Researcher: The target is a bacterial type II toxin-antitoxin system PemK/MazF family toxin.

Target sequence: MKRPSDIIIDDFTDINLRTVVHVPIIVVCKNTSDYPGKYTARLWDIHKKPTRFVLVKEKIEEIRRCIPPHMARFEPESIDDPVIVETWI

Starting minibinder: HRRPLIFKSPEELREFFYRQYDEIEEMLRELYLRAIANGEDPKAAAIMYSKRKKAAKKAMQLFRAGGPDNIAAAAIIAEEVLWELGYEVIFQ

Modelled complex:
């Protein structure tokens, strides 16, 4: 089965994320194979694999401005994929 | 199929989560190791474990911050963490 294409969005602050997922988790990555040289912020749910909703920016600060203000930033841990920069929950 | 955890309030769930936090993290680690033992991709299992562990930490942060809005938000996350561990939270 072909992988569904990503839905590139402009901003996570314009969406009530709990209408899309049960517990929103935004995973920020740098330089993934699909988006080389870019920062991505992808919406995940606590129970499920990643959603297609992704924010793509040149700079991490542009990503952070698009994160809902109630969410907290978590640093990556040693178990995390090296491309992961930070996680917002 | 899920084991019930019965509470009178989200505040009671908070006290349970405080008291059992180390055990909850250990159970999340065991779930991860079990997934690998059952043949799941280790990288995929690690991603799920890392997300759920961070979610448990977020629930603790909200419970500590306190107030009805934070406690309600924490309870939602805590319920979903416990669901993954095989428990159903029930308020009576």
């Amino acid at each position: 089965m072909k992988r569904p294409s990503d839905i590139i969005i402009d901003d996570f602050t314009d969406i009530n994320l709990r209408t899309v997922v049960h517990v929103p988790i935004i995973v920020v990555c740098k330089n993934t194979s699909d988006y080389p040289g870019k920062y991505t912020a992808r919406l995940w749910d606590i129970h499920k694999k990643p959603t297609r909703f992704v924010l793509v920016k040149e700079k991490i600060e542009e990503i952070r401005r698009c994160i809902p203000p109630h969410m907290a930033r978590f640093e990556p841990e040693s178990i995390d994929d090296p491309v992961i920069v930070e996680t917002w929950i | 199929h899920r084991r019930p955890l019965i509470f009178k309030s989200p505040e009671e769930l908070r006290e349970f989560f405080y008291r059992q936090y180390d055990e909850i993290e250990e159970m999340l680690r065991e779930l991860y190791l079990r997934a690998i033992a059952n043949g799941e991709d280790p990288k995929a299992a690690a991603i799920m474990y890392s997300k759920r562990k961070k979610a448990a930490k977020k629930a603790m942060q909200l419970f500590r911050a306190g107030g009805p809005d934070n406690i309600a938000a924490a309870a939602i996350i805590a319920e979903e963490v416990l669901w993954e561990l095989g428990y159903e939270v029930i308020f009576q």

Modeller: Every structure and outcome here is a computed prediction, not a laboratory measurement.

Researcher: Is Ala46Lys with Lys53Arg in the binder deleterious to binding?

Modeller: Yes, the pair is predicted to be deleterious, so the start remains the running best. Ala46 originally rests against target Ile79, and Lys53 forms a salt bridge with target Glu77. This candidate has no reliable pose, and neither change can be blamed alone.

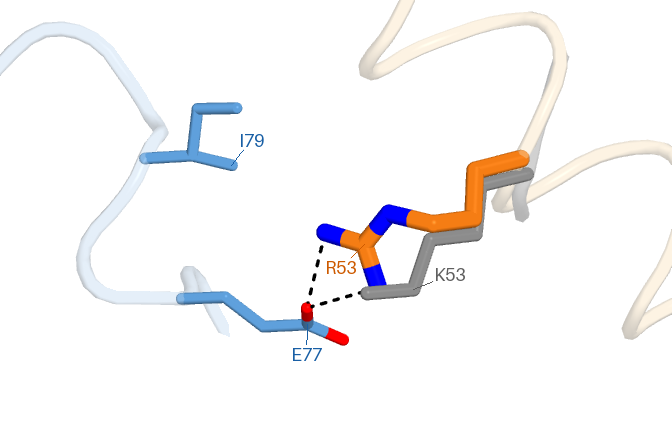
Lys53Arg near target Glu77 and Ile79, with the old side chain gray, the new one orange and target residues blue. Each close-up shows one of several predicted models, with close polar atoms joined by dashes; the description keeps to bonds found in a majority of the models.

Researcher: In what direction, if any, would Lys58Leu move binding?

Modeller: Sharply downward, in the prediction. Lys58, on helix 2, lies against target Ala72, Phe74 and Ile89 and hydrogen-bonds to the backbone of His70 and Ile89. Leucine's side chain cannot donate those bonds, which may explain why no dependable pose emerges.

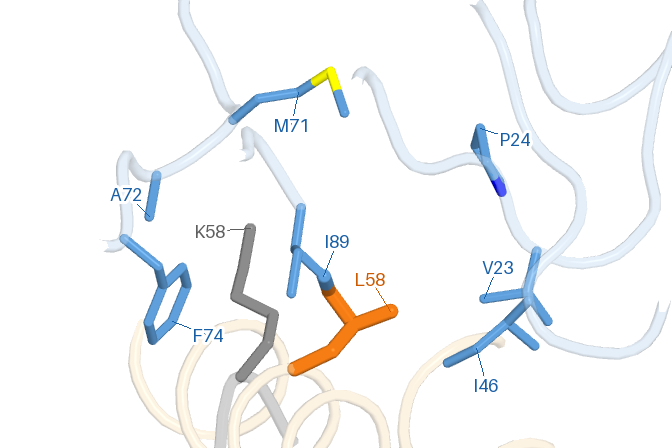
Lys58Leu near target Ala72, Phe74 and Ile89.

Researcher: Would you expect Trp83Phe to destabilise the complex?

Modeller: No, predicted stability stays about the same. On helix 3, phenylalanine packs against target His47, which tryptophan only grazes, and binder Met48 gains contact with target Trp44. The change is not kept.

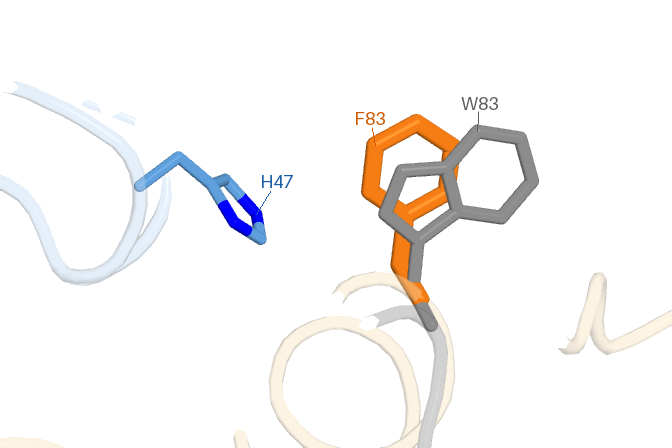
Trp83Phe beside target His47.

Researcher: Tell me plainly whether Gln61Arg with Glu80Asn helps or harms binding.

Modeller: It harms predicted binding greatly. Gln61 only brushes target Ala72 and Phe74, while Glu80 contacts target Val23, Ile46 and His47, hydrogen-bonding to the last. The new side chains cannot be placed reliably, so the cause is unresolved.

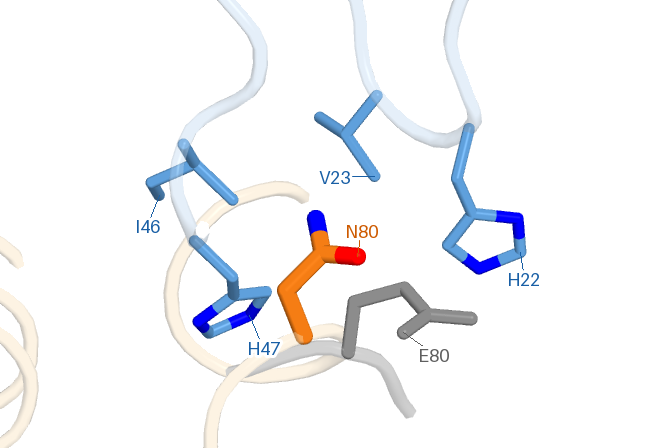
Glu80Asn near target Val23, Ile46 and His47.

Researcher: Is Ile47Met deleterious to binding?

Modeller: No, it is predicted to be advantageous, and this candidate becomes the running best. On helix 2, methionine keeps isoleucine's contact with target Trp44 and also reaches Ile84. An unbranched chain may settle more easily on this hydrophobic patch, though the added contact need not be the reason.

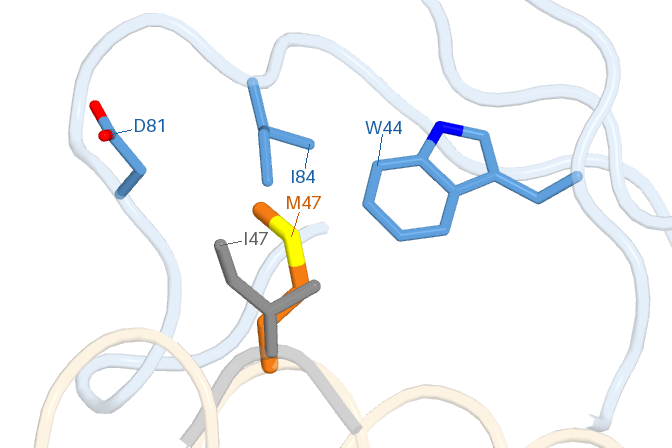
Ile47Met near target Trp44 and Ile84.

Researcher: Which way, if any, would Lys54Arg move binding?

Modeller: Far downward, as modelled. Lys54, on helix 2, lies against target Phe74 and Thr87 and forms a salt bridge with Asp80. Arginine keeps the charge yet yields no trustworthy pose, suggesting that its broader tip fits poorly.

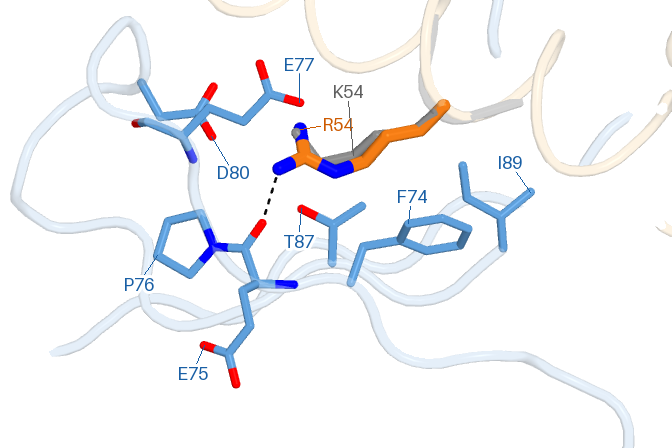
Lys54Arg near target Phe74, Asp80 and Thr87.

Researcher: Would Lys58His with Glu84His destabilise the complex?

Modeller: Yes, severe destabilisation is predicted. The changes replace both the lysine that bonds to the target backbone and the glutamate that hydrogen-bonds to target His47. Either loss could matter, but the new pose is too uncertain to read.

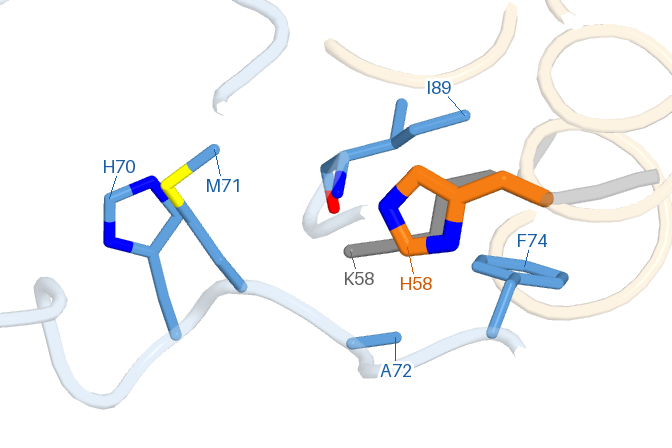
Lys58His near target His70, Phe74 and Ile89.

Researcher: Plainly, does Glu80Ala help or harm binding?

Modeller: It helps predicted binding greatly, and joins Met47 in the running best. On helix 3, alanine keeps contact with target Ile46 but gives up Val23 and His47, hydrogen bond included. Perhaps burying a polar group beside hydrophobic residues costs more than that bond repays.

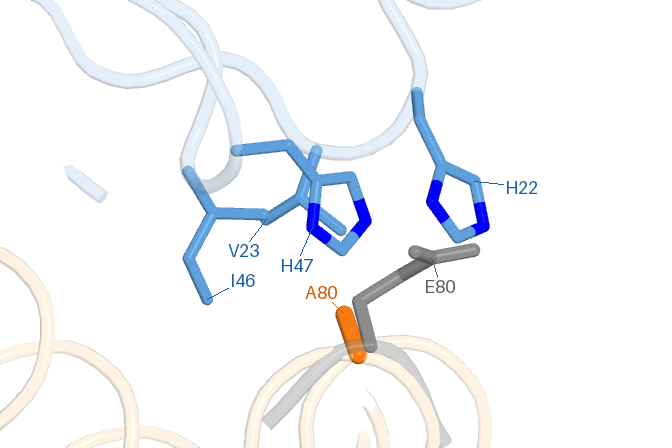
Glu80Ala near target Val23, Ile46 and His47.

Researcher: Is Lys51Leu with Lys58Arg deleterious?

Modeller: No, the pair is predicted to be advantageous, and both enter the running best. Leu51 keeps lysine's contacts with target Ile25 and Trp44 and adds Val27, plausibly suiting that nonpolar surface. Arg58 keeps the packing and the bond to target Ile89's backbone, and restores one to His70 that lysine lacks in the Glu80Ala candidate. The credit cannot be divided.

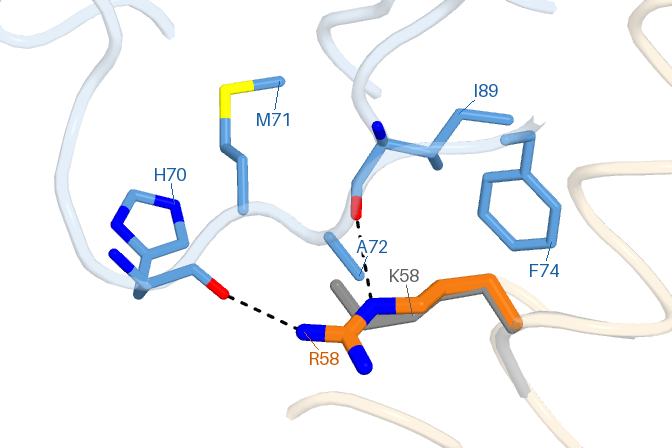
Lys58Arg near target His70, Ala72, Phe74 and Ile89.

Researcher: In what direction, if any, would Tyr32Ile move binding?

Modeller: Predicted binding stays about level, so Tyr32 remains. From helix 1, tyrosine leans on target Ile79, whereas isoleucine makes no lasting contact. Binder Gln61 also loses contact with target Phe74. Neither contact appears essential.

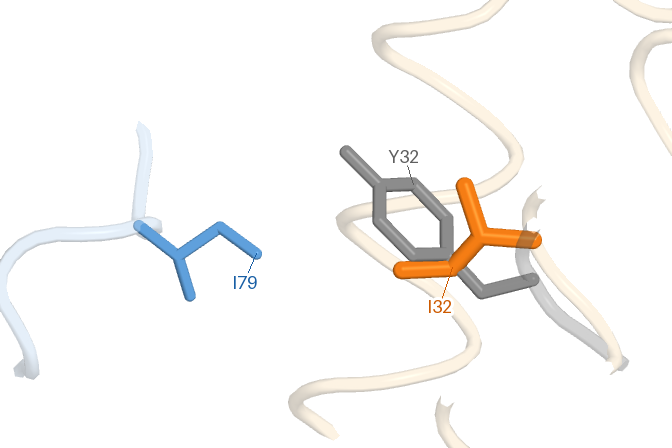
Tyr32Ile near target Ile79.

Researcher: Would you expect Arg58Trp with Val81Leu to destabilise the complex?

Modeller: Yes, the modelled complex is destabilised. Trp58 retains the packing and the bond to target Ile89 but loses the one to His70, and binder Gln61 leaves target Phe74. Leu81 presses against target Ile46, which valine hardly reaches. Losing arginine's charge and bond may be responsible, though the changes are not separated.

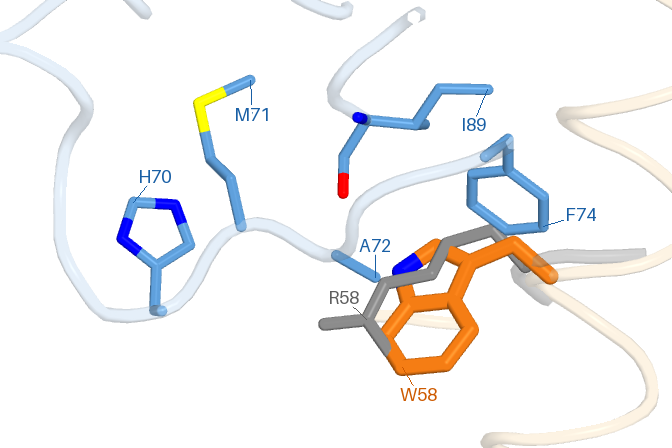
Arg58Trp near target His70, Phe74 and Ile89.

Researcher: Tell me whether Arg52Lys helps or harms binding.

Modeller: Neither, really, by prediction, so Arg52 stays. From helix 2, it lies against target Ile46 and hydrogen-bonds to its backbone. Lysine only skims that residue, and binder Ala55 loses contact with it too. The contacts do not explain why this costs so little.

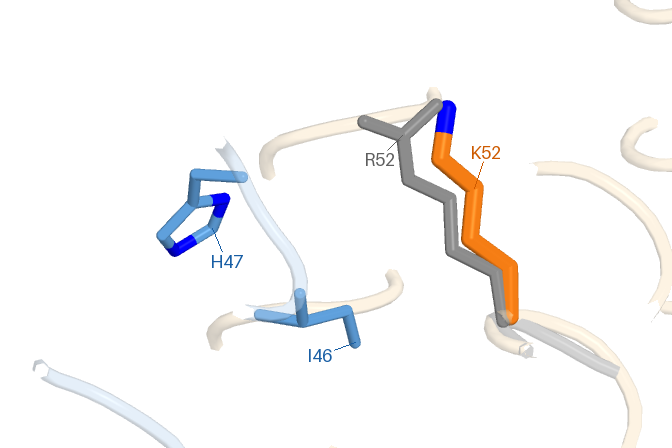
Arg52Lys near target Ile46 and His47.

Researcher: Is Lys53Arg with Met60Arg deleterious to binding?

Modeller: No, the pair is predicted to be neutral and is not kept. Arg53 preserves the salt bridge with target Glu77, position 60 has no stable contact either way, and binder Gln61 slips off target Phe74. This tolerance hints that Ala46Lys is the problem in the first candidate, though the backgrounds differ.

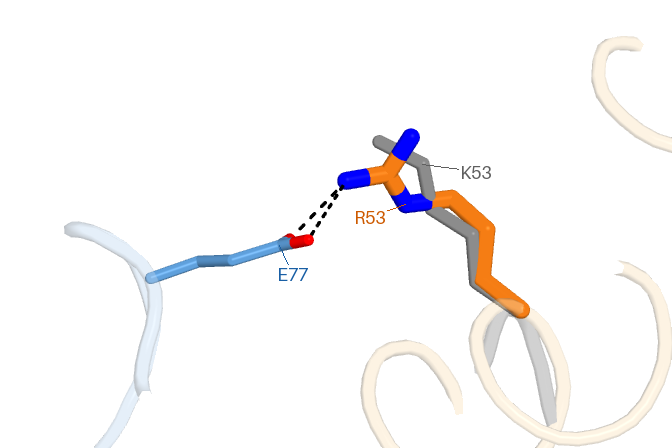
Lys53Arg beside target Glu77.

Researcher: Which way, if any, would Arg58Val move binding?

Modeller: Downward, in the prediction. Valine still meets target Phe74 and Ile89 but loses Ala72 and both backbone hydrogen bonds. Binder Ala55 gains target Ile89, while binder Gln61 loses target Phe74. As with leucine, a purely hydrophobic side chain seems insufficient here.

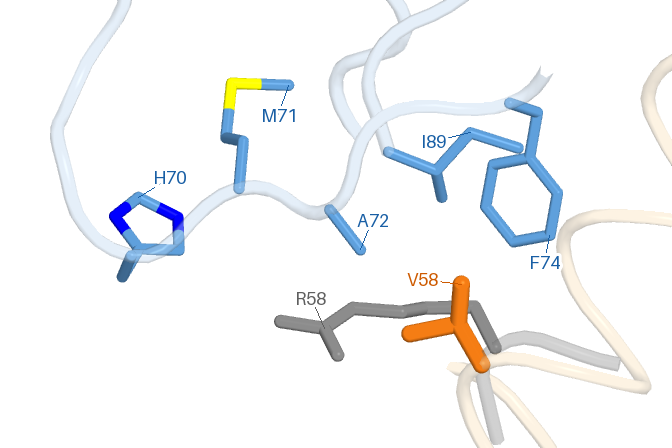
Arg58Val near target His70, Ala72, Phe74 and Ile89.

Researcher: Would you expect Met47Pro to destabilise the complex?

Modeller: No, computed stability is about the same, and Met47 stays. Methionine now touches target Val27, Trp44 and Ile84; proline keeps only Trp44, while binder Met48 gains target Lys48. Proline also tends to disturb helices, so the tolerance is unexplained, and methionine's wider reach looks dispensable.

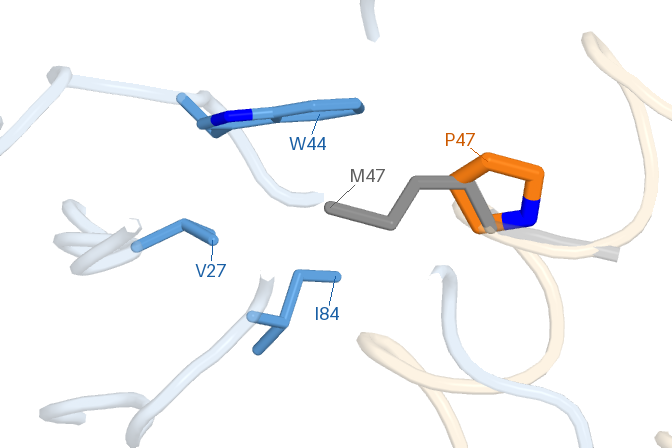
Met47Pro near target Val27, Trp44 and Ile84.

Researcher: Does Tyr32Ser help or harm binding?

Modeller: Neither, as modelled, and the running best is unchanged. The small serine gives up tyrosine's contact with target Ile79, and binder Ala46 loses its own, suggesting that this packing contributes little.

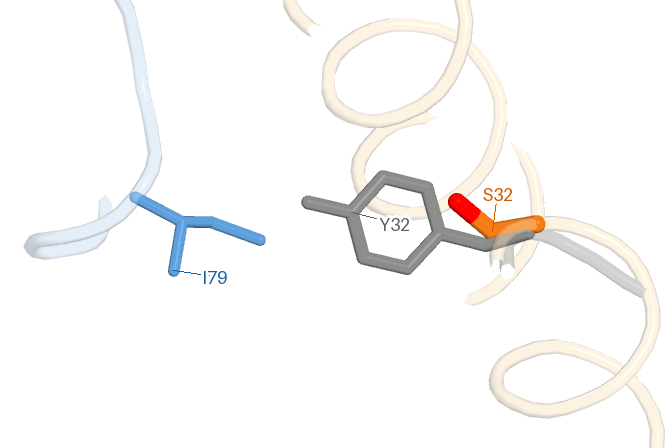
Tyr32Ser near target Ile79.

Researcher: Is Trp83Tyr deleterious to binding?

Modeller: No, it is predicted to be neutral, so Trp83 remains. In this background both rings rest against target His47, although with tyrosine binder Gln61 loses target Phe74. The kind of aromatic ring seems to matter little.

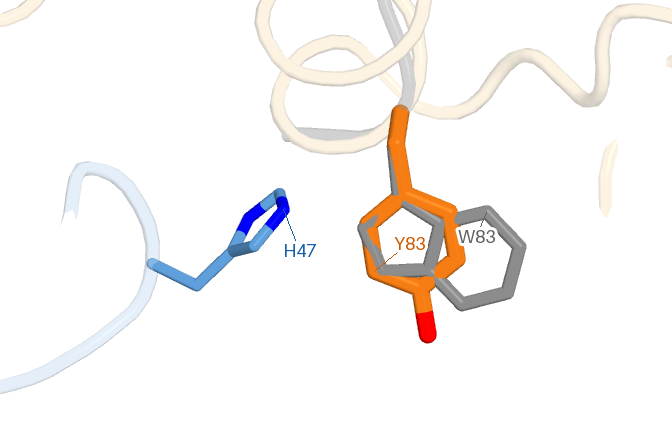
Trp83Tyr beside target His47.

Researcher: In what direction, if any, would Lys57Phe move binding?

Modeller: Predicted binding essentially stays put, and the change is not kept. On helix 2, phenylalanine packs against target Phe74, which lysine now scarcely touches. Binder Gln61 loses its contact with that ring, so one contact may simply replace another.

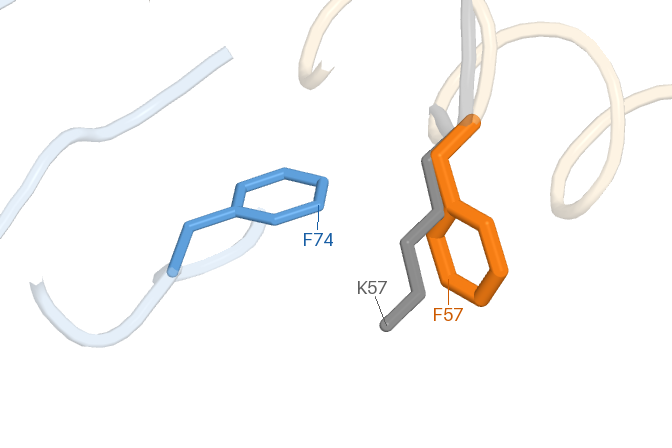
Lys57Phe beside target Phe74.

Researcher: Which candidate is best overall?

Modeller: The one carrying Ile47Met, Lys51Leu, Lys58Arg and Glu80Ala. It ranks far above the start, with a confidently predicted interface.

Its sequence: HRRPLIFKSPEELREFFYRQYDEIEEMLRELYLRAIANGEDPKAAAMMYSLRKKAAKRAMQLFRAGGPDNIAAAAIIAEAVLWELGYEVIFQ

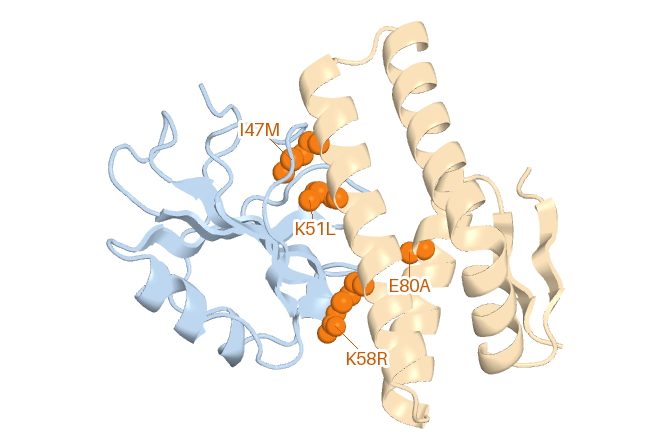
The whole final complex, with the target pale blue, the binder pale orange and side chains that differ from the start as orange spheres.

Researcher: What does this target want from a binder?

Modeller: The predictions favor an interface carried by binder helix 2, supported by helix 3. They favor lysine at 54, paired with target Asp80, and a long, positive hydrogen-bond donor at 58, arginine or lysine, reaching the target backbone at His70 and Ile89. Facing the hydrophobic patch around target Trp44, they favor methionine over isoleucine at 47, and leucine at 51, although leucine's benefit appears only together with Arg58. At 80 they favor a small, nonpolar alanine against target Ile46.

Binder positions 32, 52, 53, 57, 60 and 83 tolerate some substitution without predicted gain. The predictions argue against arginine at 54, leucine or valine at 58 and glutamate at 80. Less certainly, because the changes come in pairs, they also disfavor lysine at 46, histidine or tryptophan at 58 and asparagine at 80.